# Mutating a minibinder against a DUF4258 domain protein

The target, a DUF4258 domain-containing protein from Thermodesulfobacteriota: MSQLEWIKAIEEGAVEWSAHALKTMFERDISREAVTHVIRTGEVIEEYPEDRPFPSTLILGFWQNKPLHAVTAYDTAGGRLYIITAYAPDERHFQPDWKVRRIK

The starting binder, 92 residues long: QNDLSLAAAFYGGEGARQYAKTVAKEAAEALKEQYDVNDPDFKEVIAAIEKMAETGDLSPENLAILEKYSFKFPIFILKRPDGYMIFLALKQ

Folding the sequences together gives this model.
């Protein structure tokens, strides 16, 4: 199961943070702890099998009762989790469940 | 050890084009400090990134080059309905 492998990668410190994710998180006051919590406990709501070099996933979770999205890619051969971006979803782009995209 | 990555986003609009040019230029400079400039695979990748820095666009030809080498020079290519997001992991 991919999520168990992600949890193992987090526990082992085998996590790579994109500079984009870190910049966005800083600007929006999202901690690394919040993002790793979401990855460990959240729900996969979209999969992107054509993303390179590894397929990526969109994960929904909650931190202090606020929704967060994380986009991650996992290198199964290397056992490393890449955190590509993280953000709080908004009502303009997602329905109230934070899972279903709004058209446009 | 955690890598830092640089991000570029390619989607329509003049503001997005100018942002993509700036980020691609910074990415090219950072990658030349990290990788062997004499590696012919790297030369191909850096030429594609420098063209993106010049135009602000991601041509199909340059996208194919980035995909070809995405594993070797970790280049994350995220395909989305309205365009592409490109992230470059720096190895330290």
């Amino acid at each position: 199961m991919s999520q168990l492998e992600w949890i193992k990668a987090i526990e082992e410190g085998a996590v790579e943070w994109s500079a984009h994710a870190l910049k966005t998180m800083f600007e929006r006051d999202i901690s690394r702890e919040a993002v790793t919590h979401v990855i460990r406990t959240g729900e996969v709501i979209e999969e992107y099998p054509e993303d390179r070099p590894f397929p990526s996933t969109l994960i929904l979770g909650f931190w202090q009762n606020k929704p967060l999205h994380a986009v991650t890619a996992y290198d199964t051969a290397g056992g490393r989790l890449y955190i590509i971006t993280a953000y709080a979803p908004d009502e303009r782009h997602f329905q109230p469940d934070w899972k279903v995209r709004r058209i446009k | 050890q955690n890598d830092l990555s640089l991000a570029a986003a390619f989607y329509g609009g003049e503001g997005a084009r100018q942002y993509a040019k700036t980020v691609a230029k910074e990415a090219a400079e950072a990658l030349k400090e990290q990788y062997d400039v004499n590696d012919p695979d790297f030369k191909e990748v850096i030429a594609a990134i420098e063209k993106m820095a010049e135009t602000g666009d991601l041509s199909p030809e340059n996208l194919a080059i980035l995909e070809k080498y995405s594993f070797k020079f970790p280049i994350f290519i995220l395909k989305r309905p309205d365009g592409y997001m490109i992230f470059l992991a720096l190895k330290q």

The target site combines a largely nonpolar patch (Pro53, Phe54, Ala73, Tyr82, Ile84) with a charged loop (Asp51, Arg52) and the helical His20. The starting binder lays its first strand along the loop, with its Phe76 on the patch.

All structures and binding effects here are computed estimates, which only experiments could confirm. Every mutation is in the binder, and each variant is made from and compared with the current lead, initially the starting design.

## Gln1→Trp/Ile75→Val

What do a bulky N-terminus and a smaller first-strand residue do? The pair is computed to be unfavorable. Originally, Gln1 only grazes target Glu16 and Arg80, and Ile75 target Arg52 and Pro53. The variant has no reliable placement on the target, which such marginal contacts do not explain.

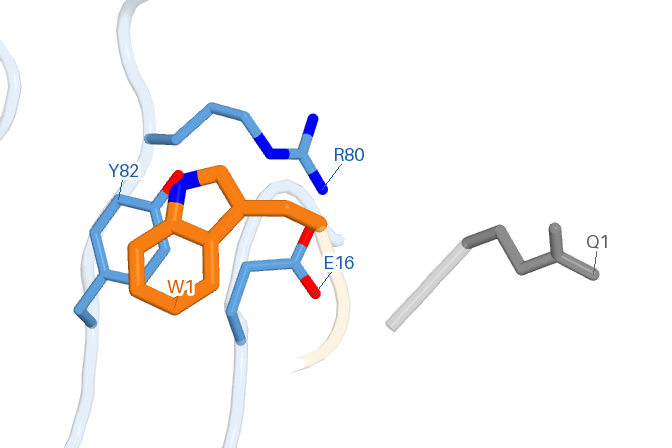
Gln1→Trp overlaid on the earlier pose near target Glu16, Arg80 and Tyr82, with the old side chain gray, the new one orange and target residues blue. Dashes in these pictures mark polar contacts in a single prediction; the discussion ignores those that don't recur across predictions.

## Leu4→Phe/Ala7→Thr/Ile75→Arg/Leu78→Gln

How do larger residues near the N-terminus combine with a more polar first strand? The computed effect is unfavorable, and the binding mode becomes uncertain. In the current lead, Ala7 rests on target His20 and Leu78 on target Asp51 and Ile84, while Leu4 and Ile75 make only glancing contact. Glutamine may suit the nonpolar Ile84 poorly, but any of these mutations could contribute.

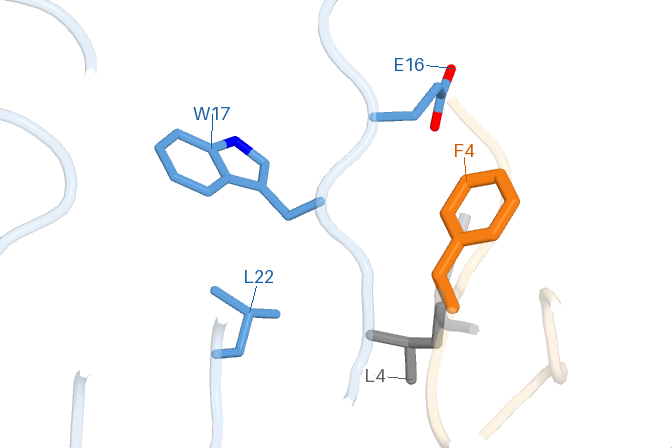
Leu4→Phe overlaid on the earlier pose, with target Glu16, Trp17 and Leu22.

## Arg80→Gln/Phe87→Tyr

What if one strand loses a charge and the other gains a hydroxyl? This is computed to be unfavorable. Binder Arg80 lies against target Tyr48 and forms a salt bridge with target Asp51, while binder Phe87 contacts target His20 and Ile84. The variant cannot be placed with confidence. Neutral glutamine cannot keep the salt bridge, a plausible but unisolated cause.

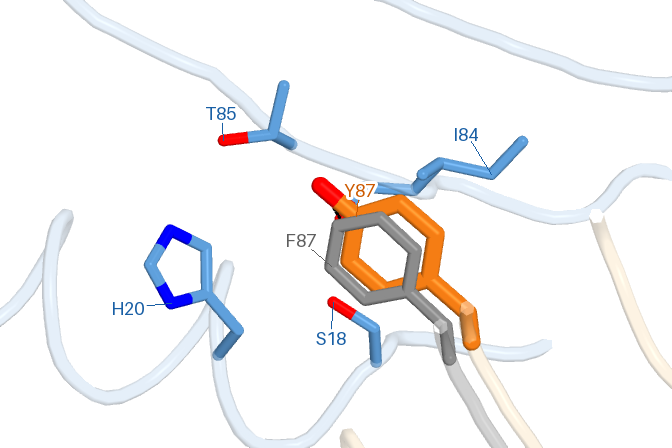
Phe87→Tyr with target Ser18, His20, Ile84 and Thr85.

## Asp3→Asn/Ser70→Asp/Phe71→Trp/Leu78→Phe

How does the binder take to a relocated negative charge and bulkier side chains? The set is computed to be unfavorable, with no dependable pose. Asn3 would remove a likely repulsion from target Glu16. However, binder Ser70 and Phe71 both lean on target Pro53, and Leu78 on target Ile84, where added charge or bulk may fit poorly.

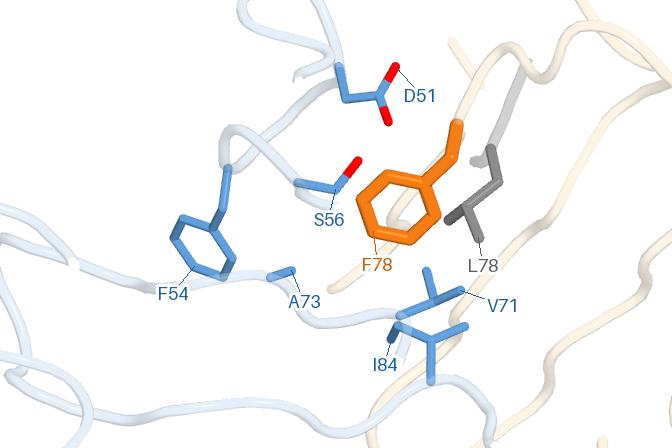
Leu78→Phe among target Asp51, Phe54, Val71 and Ile84.

## Gln1→Arg/Phe76→Tyr

What follows from a positive N-terminal side chain and a hydroxyl on the first strand? The result is computed to be unfavorable, and no clear binding mode emerges. Gln1 is peripheral, but binder Phe76 nestles among target Pro53, Phe54, Ala73, Tyr82 and Ile84. Burying a hydroxyl there could be costly, although Arg1 may also matter.

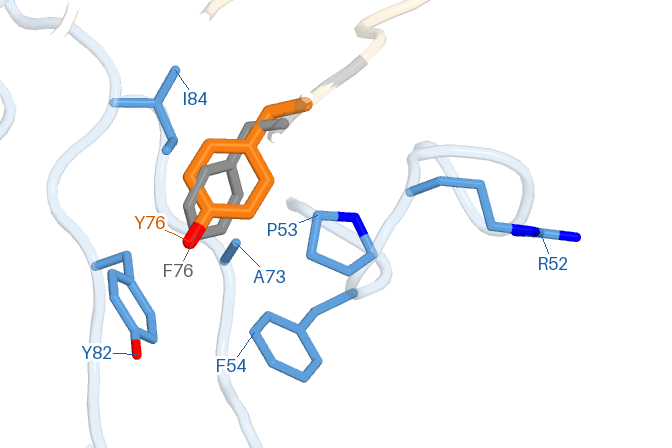
Phe76→Tyr with target Pro53, Phe54, Ala73, Tyr82 and Ile84.

## Asn2→Tyr/Asp3→Lys/Phe71→Ile/Ile77→Glu

What comes of changing charge and shape in the N-terminal loop, fourth helix and first strand? Together these mutations are computed to be unfavorable. Lys3 could in principle attract target Glu16, and Glu77 target Arg52, but the pose is too uncertain to show either. The variant also replaces the Phe71 ring that covers target Pro53 and Phe54, and the Ile77 side chain that lies along target Arg52.

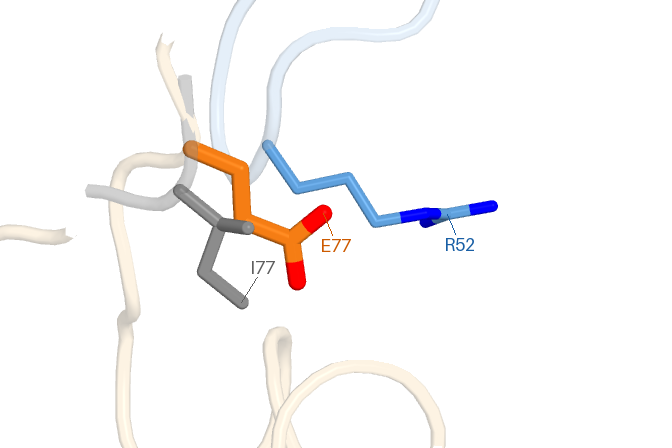
Ile77→Glu beside target Arg52.

## Leu4→Arg/Phe71→Asp/Phe76→Lys/Leu78→Phe

What happens when three hydrophobic residues become charged and another becomes aromatic? The variant is computed to be unfavorable and has no convincing pose. Binder Phe71 and Phe76 both cover target Pro53 and Phe54. Charged replacements would probably shed water there without adequate compensation, though their effects cannot be separated from the others.

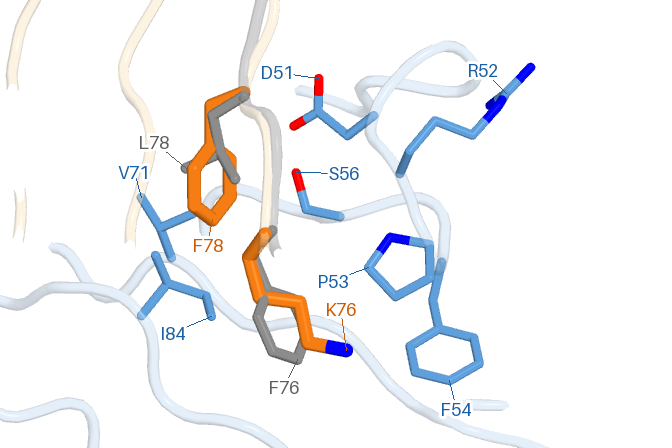
Leu78→Phe and Phe76→Lys overlaid on the earlier pose, with target Asp51, Pro53, Phe54 and Ile84.

## Leu6→Glu/Leu90→Glu

What do glutamates do in the first helix and the C-terminal loop? They are computed to be strongly favorable, and this variant becomes the current lead. Neither leucine has a steady target contact. Glu6 forms a salt bridge with target Arg28, hydrogen bonds to target His20 and Thr85, and rests on target Tyr87. Glu90 pairs its backbone with that of target Trp17 and contacts target Ala19 and Leu22.

The binder also shifts: its Ala7 leaves target His20 for His93 and Phe94, and its Tyr19 now hydrogen bonds to target His20. The gain may reflect this whole rearrangement, and neither glutamate can take sole credit.

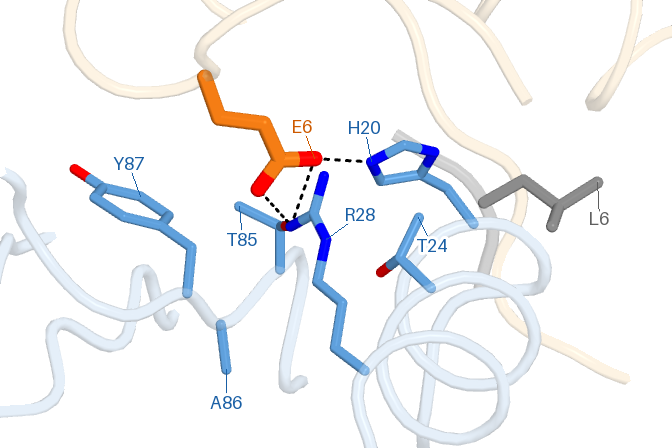
Leu6→Glu with target His20, Arg28, Thr85 and Tyr87, the old binder overlaid on the new pose.

## Ser5→Arg/Ile75→Ala

How does an arginine near the N-terminus combine with a trimmed first strand? The computed outcome is strongly unfavorable. Ser5 brushes target His93, whereas Arg5 finds no steady partner. Position 75 still only skims target Arg52 and Pro53. These small differences hardly explain the drop, but binder Tyr19 and Val23 also stop packing against target His20, suggesting an indirect disturbance.

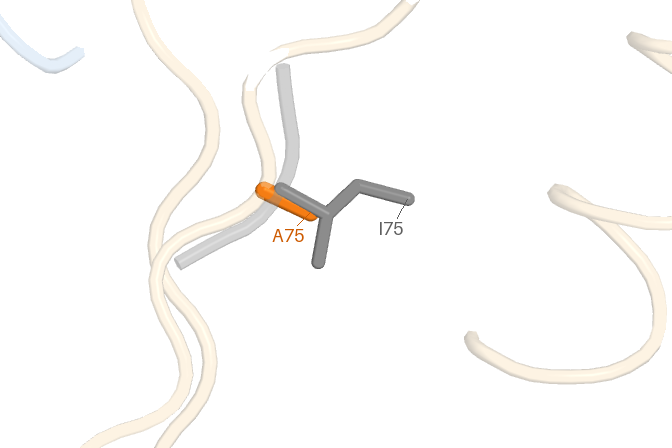
Ile75→Ala, with no target residue close enough to be drawn.

## Ala7→Pro/Ile46→Leu/Phe87→Tyr/Ala89→Ile

What do a first-helix proline, a third-helix leucine and larger residues toward the C-terminus bring? The combination is computed to be favorable and is carried forward. Pro7 keeps alanine's contacts with target His93 and Phe94 and adds target Tyr87, while a backbone hydrogen bond to target Arg101 disappears. Ala89 reaches only target Tyr82, but Ile89 also covers target Glu16, Trp17 and Ser18.

This broader packing is the likeliest explanation. Position 46 stays off the interface, and binder Tyr87 keeps phenylalanine's partners, so that mutation, also present in an earlier unfavorable variant, is tolerated here.

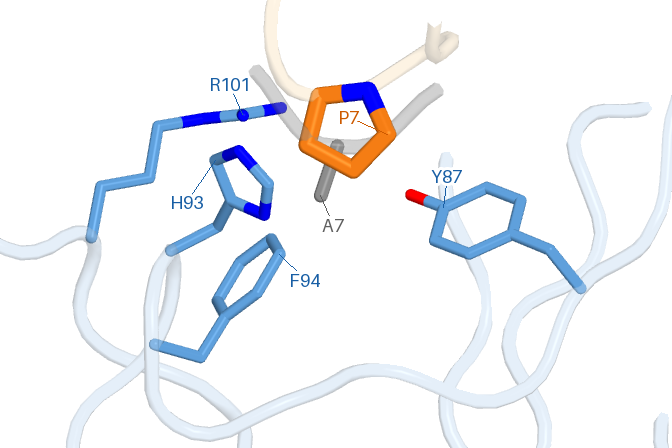
Ala7→Pro with target Tyr87, His93, Phe94 and Arg101.

## Pro7→Asn/Glu90→Trp

What if position 7 turns polar and position 90 aromatic? The computed effect is roughly neutral, so the current lead stays. Asn7 gives up target Phe94 but hydrogen bonds to target Asp90 and the backbone of target Ala88, perhaps an even trade. Binder Trp90 retains glutamate's backbone pairing with target Trp17 and its contacts with target Ala19 and Leu22, suggesting that these do not need a charge.

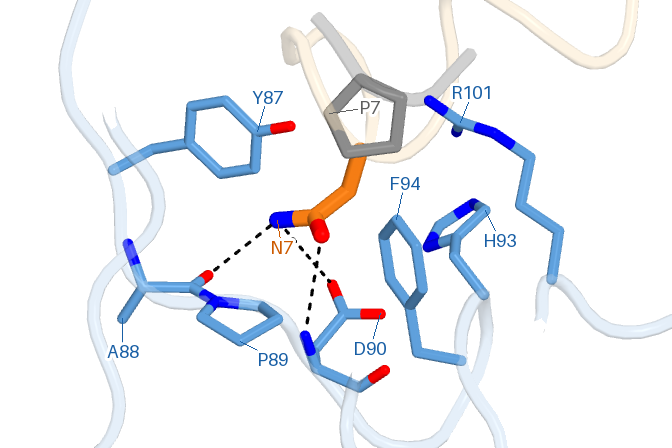
Pro7→Asn with target Tyr87, Ala88, Asp90, His93 and Phe94.

## Gly15→Glu/Asp57→Glu

How do glutamates fare in the second helix and a later loop? This pair is computed to be favorable and joins the current lead. Gly15 has no steady contact, whereas Glu15 forms a salt bridge with target Arg92 and a hydrogen bond with target His93. Binder Glu6 also gains a salt bridge with target Arg101. Position 57 has no steady contact before or after, making Glu15 the more plausible contributor.

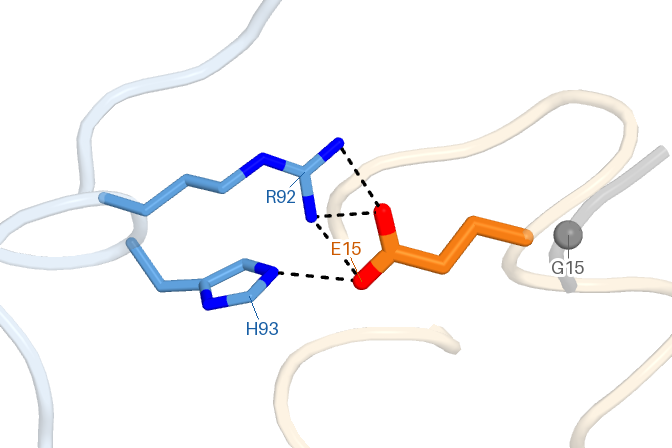
Gly15→Glu with target Arg92 and His93.

## Phe10→His/Glu67→Tyr

What is the effect of histidine in the first helix and tyrosine in the fourth? It is computed to be unfavorable. Phe10 contacts target Tyr48 and Arg101, but the smaller, more polar His10 keeps only Arg101. Tyr67 lies against target Arg52 without the salt bridge that Glu67 makes. Either loss could account for the decline.

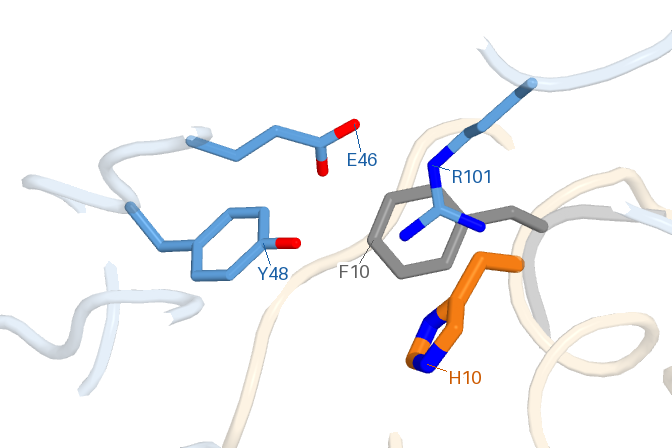
Phe10→His with target Glu46, Tyr48 and Arg101.

## Glu15→His/Phe76→Tyr

How does a second-helix histidine pair with a first-strand tyrosine? The variant is computed to be strongly unfavorable. His15 loses glutamate's links to target Arg92 and His93. Tyr76 hydrogen bonds to the backbone of target Phe54, but no longer packs against that residue or target Tyr82. The new bond apparently fails to make up for the lost charge pairing and aromatic contacts.

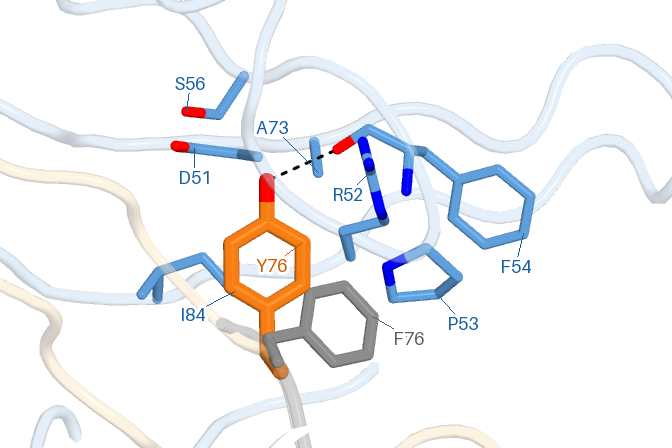
Phe76→Tyr with target Asp51, Arg52, Pro53, Phe54 and Ile84.

## Phe10→Leu/Glu26→Val

What do aliphatic residues do in the first two helices? They are computed to be unfavorable. Leu10 loses target Tyr48 and only grazes target Arg101. Val26 contacts target Ala19, His20 and Lys23, but cannot make glutamate's hydrogen bond to His20. Both replacements for Phe10 lose target Tyr48, hinting that its large ring matters, though neither is tested alone.

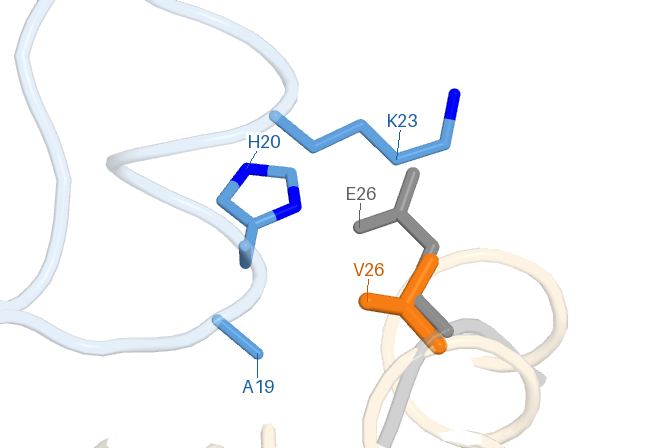
Glu26→Val with target Ala19, His20 and Lys23.

## Glu15→His/Glu26→Gln/Leu78→Asn/Ile89→Val

What results from replacing two second-helix acids, adding a polar strand residue and shortening position 89? The computed effect is strongly unfavorable, and the binder shifts. His15 loses target Arg92 and His93, Gln26 loses target His20 and Lys23, and Val89 keeps only target Ser18. Asn78 adds a hydrogen bond to target Asp51, seemingly too little to offset these losses.

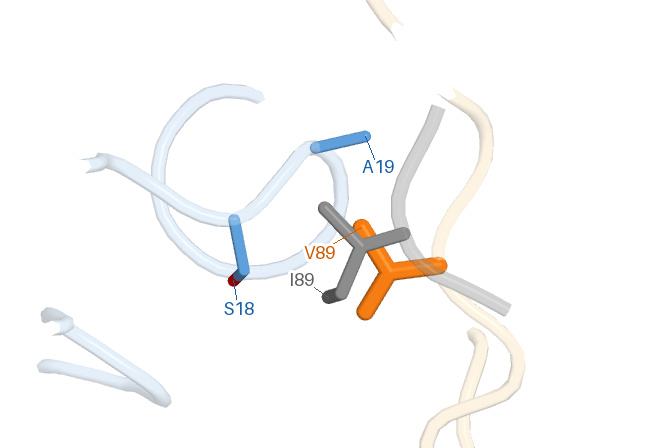
Ile89→Val with target Ser18 and Ala19, the old binder overlaid on the new pose.

## What the predictions favor for this target

The best design carries Leu6→Glu/Ala7→Pro/Gly15→Glu/Ile46→Leu/Asp57→Glu/Phe87→Tyr/Ala89→Ile/Leu90→Glu. It is computed to be far more favorable than the start, with a confidently modelled interface.

Its sequence: QNDLSEPAAFYGGEEARQYAKTVAKEAAEALKEQYDVNDPDFKEVLAAIEKMAETGELSPENLAILEKYSFKFPIFILKRPDGYMIYLIEKQ

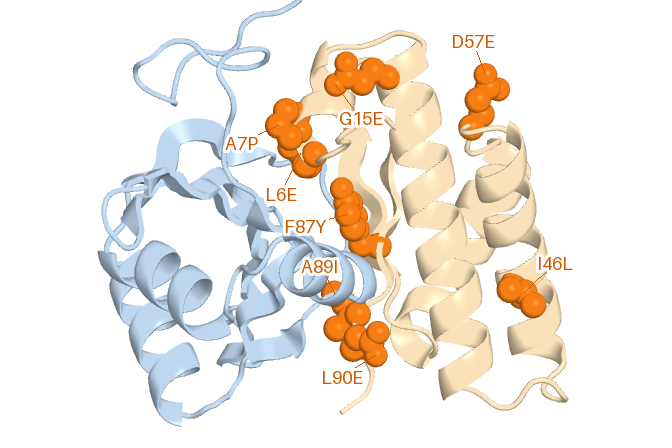
The final complex, with the target pale blue, the binder pale orange and side chains that differ from the start as orange spheres.

Because the mutations come in groups, preferences at single positions are inferences. The predictions favor acidic binder residues facing the target's arginines: Glu6 with Arg101, Glu15 with Arg92, Glu67 with Arg52 and Asp3 with Arg28. Binder Arg80 supplies the opposite charge to target Asp51, and binder Tyr19 and Glu26 hydrogen bond to target His20.

They also favor phenylalanine at binder position 76, on the nonpolar patch, and at 10, against target Tyr48 and Arg101. A branched hydrophobe as large as isoleucine suits position 89, while proline and asparagine both appear workable at 7. Backbone hydrogen bonds join binder residues 77, 88 and 90 to target Arg52, Ala19 and Trp17, respectively, and the side chain at 90 seems to have some freedom.

The predictions argue against a hydroxyl or charge at binder position 76, smaller side chains at 10 or 89, and giving up the acids at 15, 26 and 67. An extra hydrogen bond appears to be a poor trade when it costs existing packing or a salt bridge.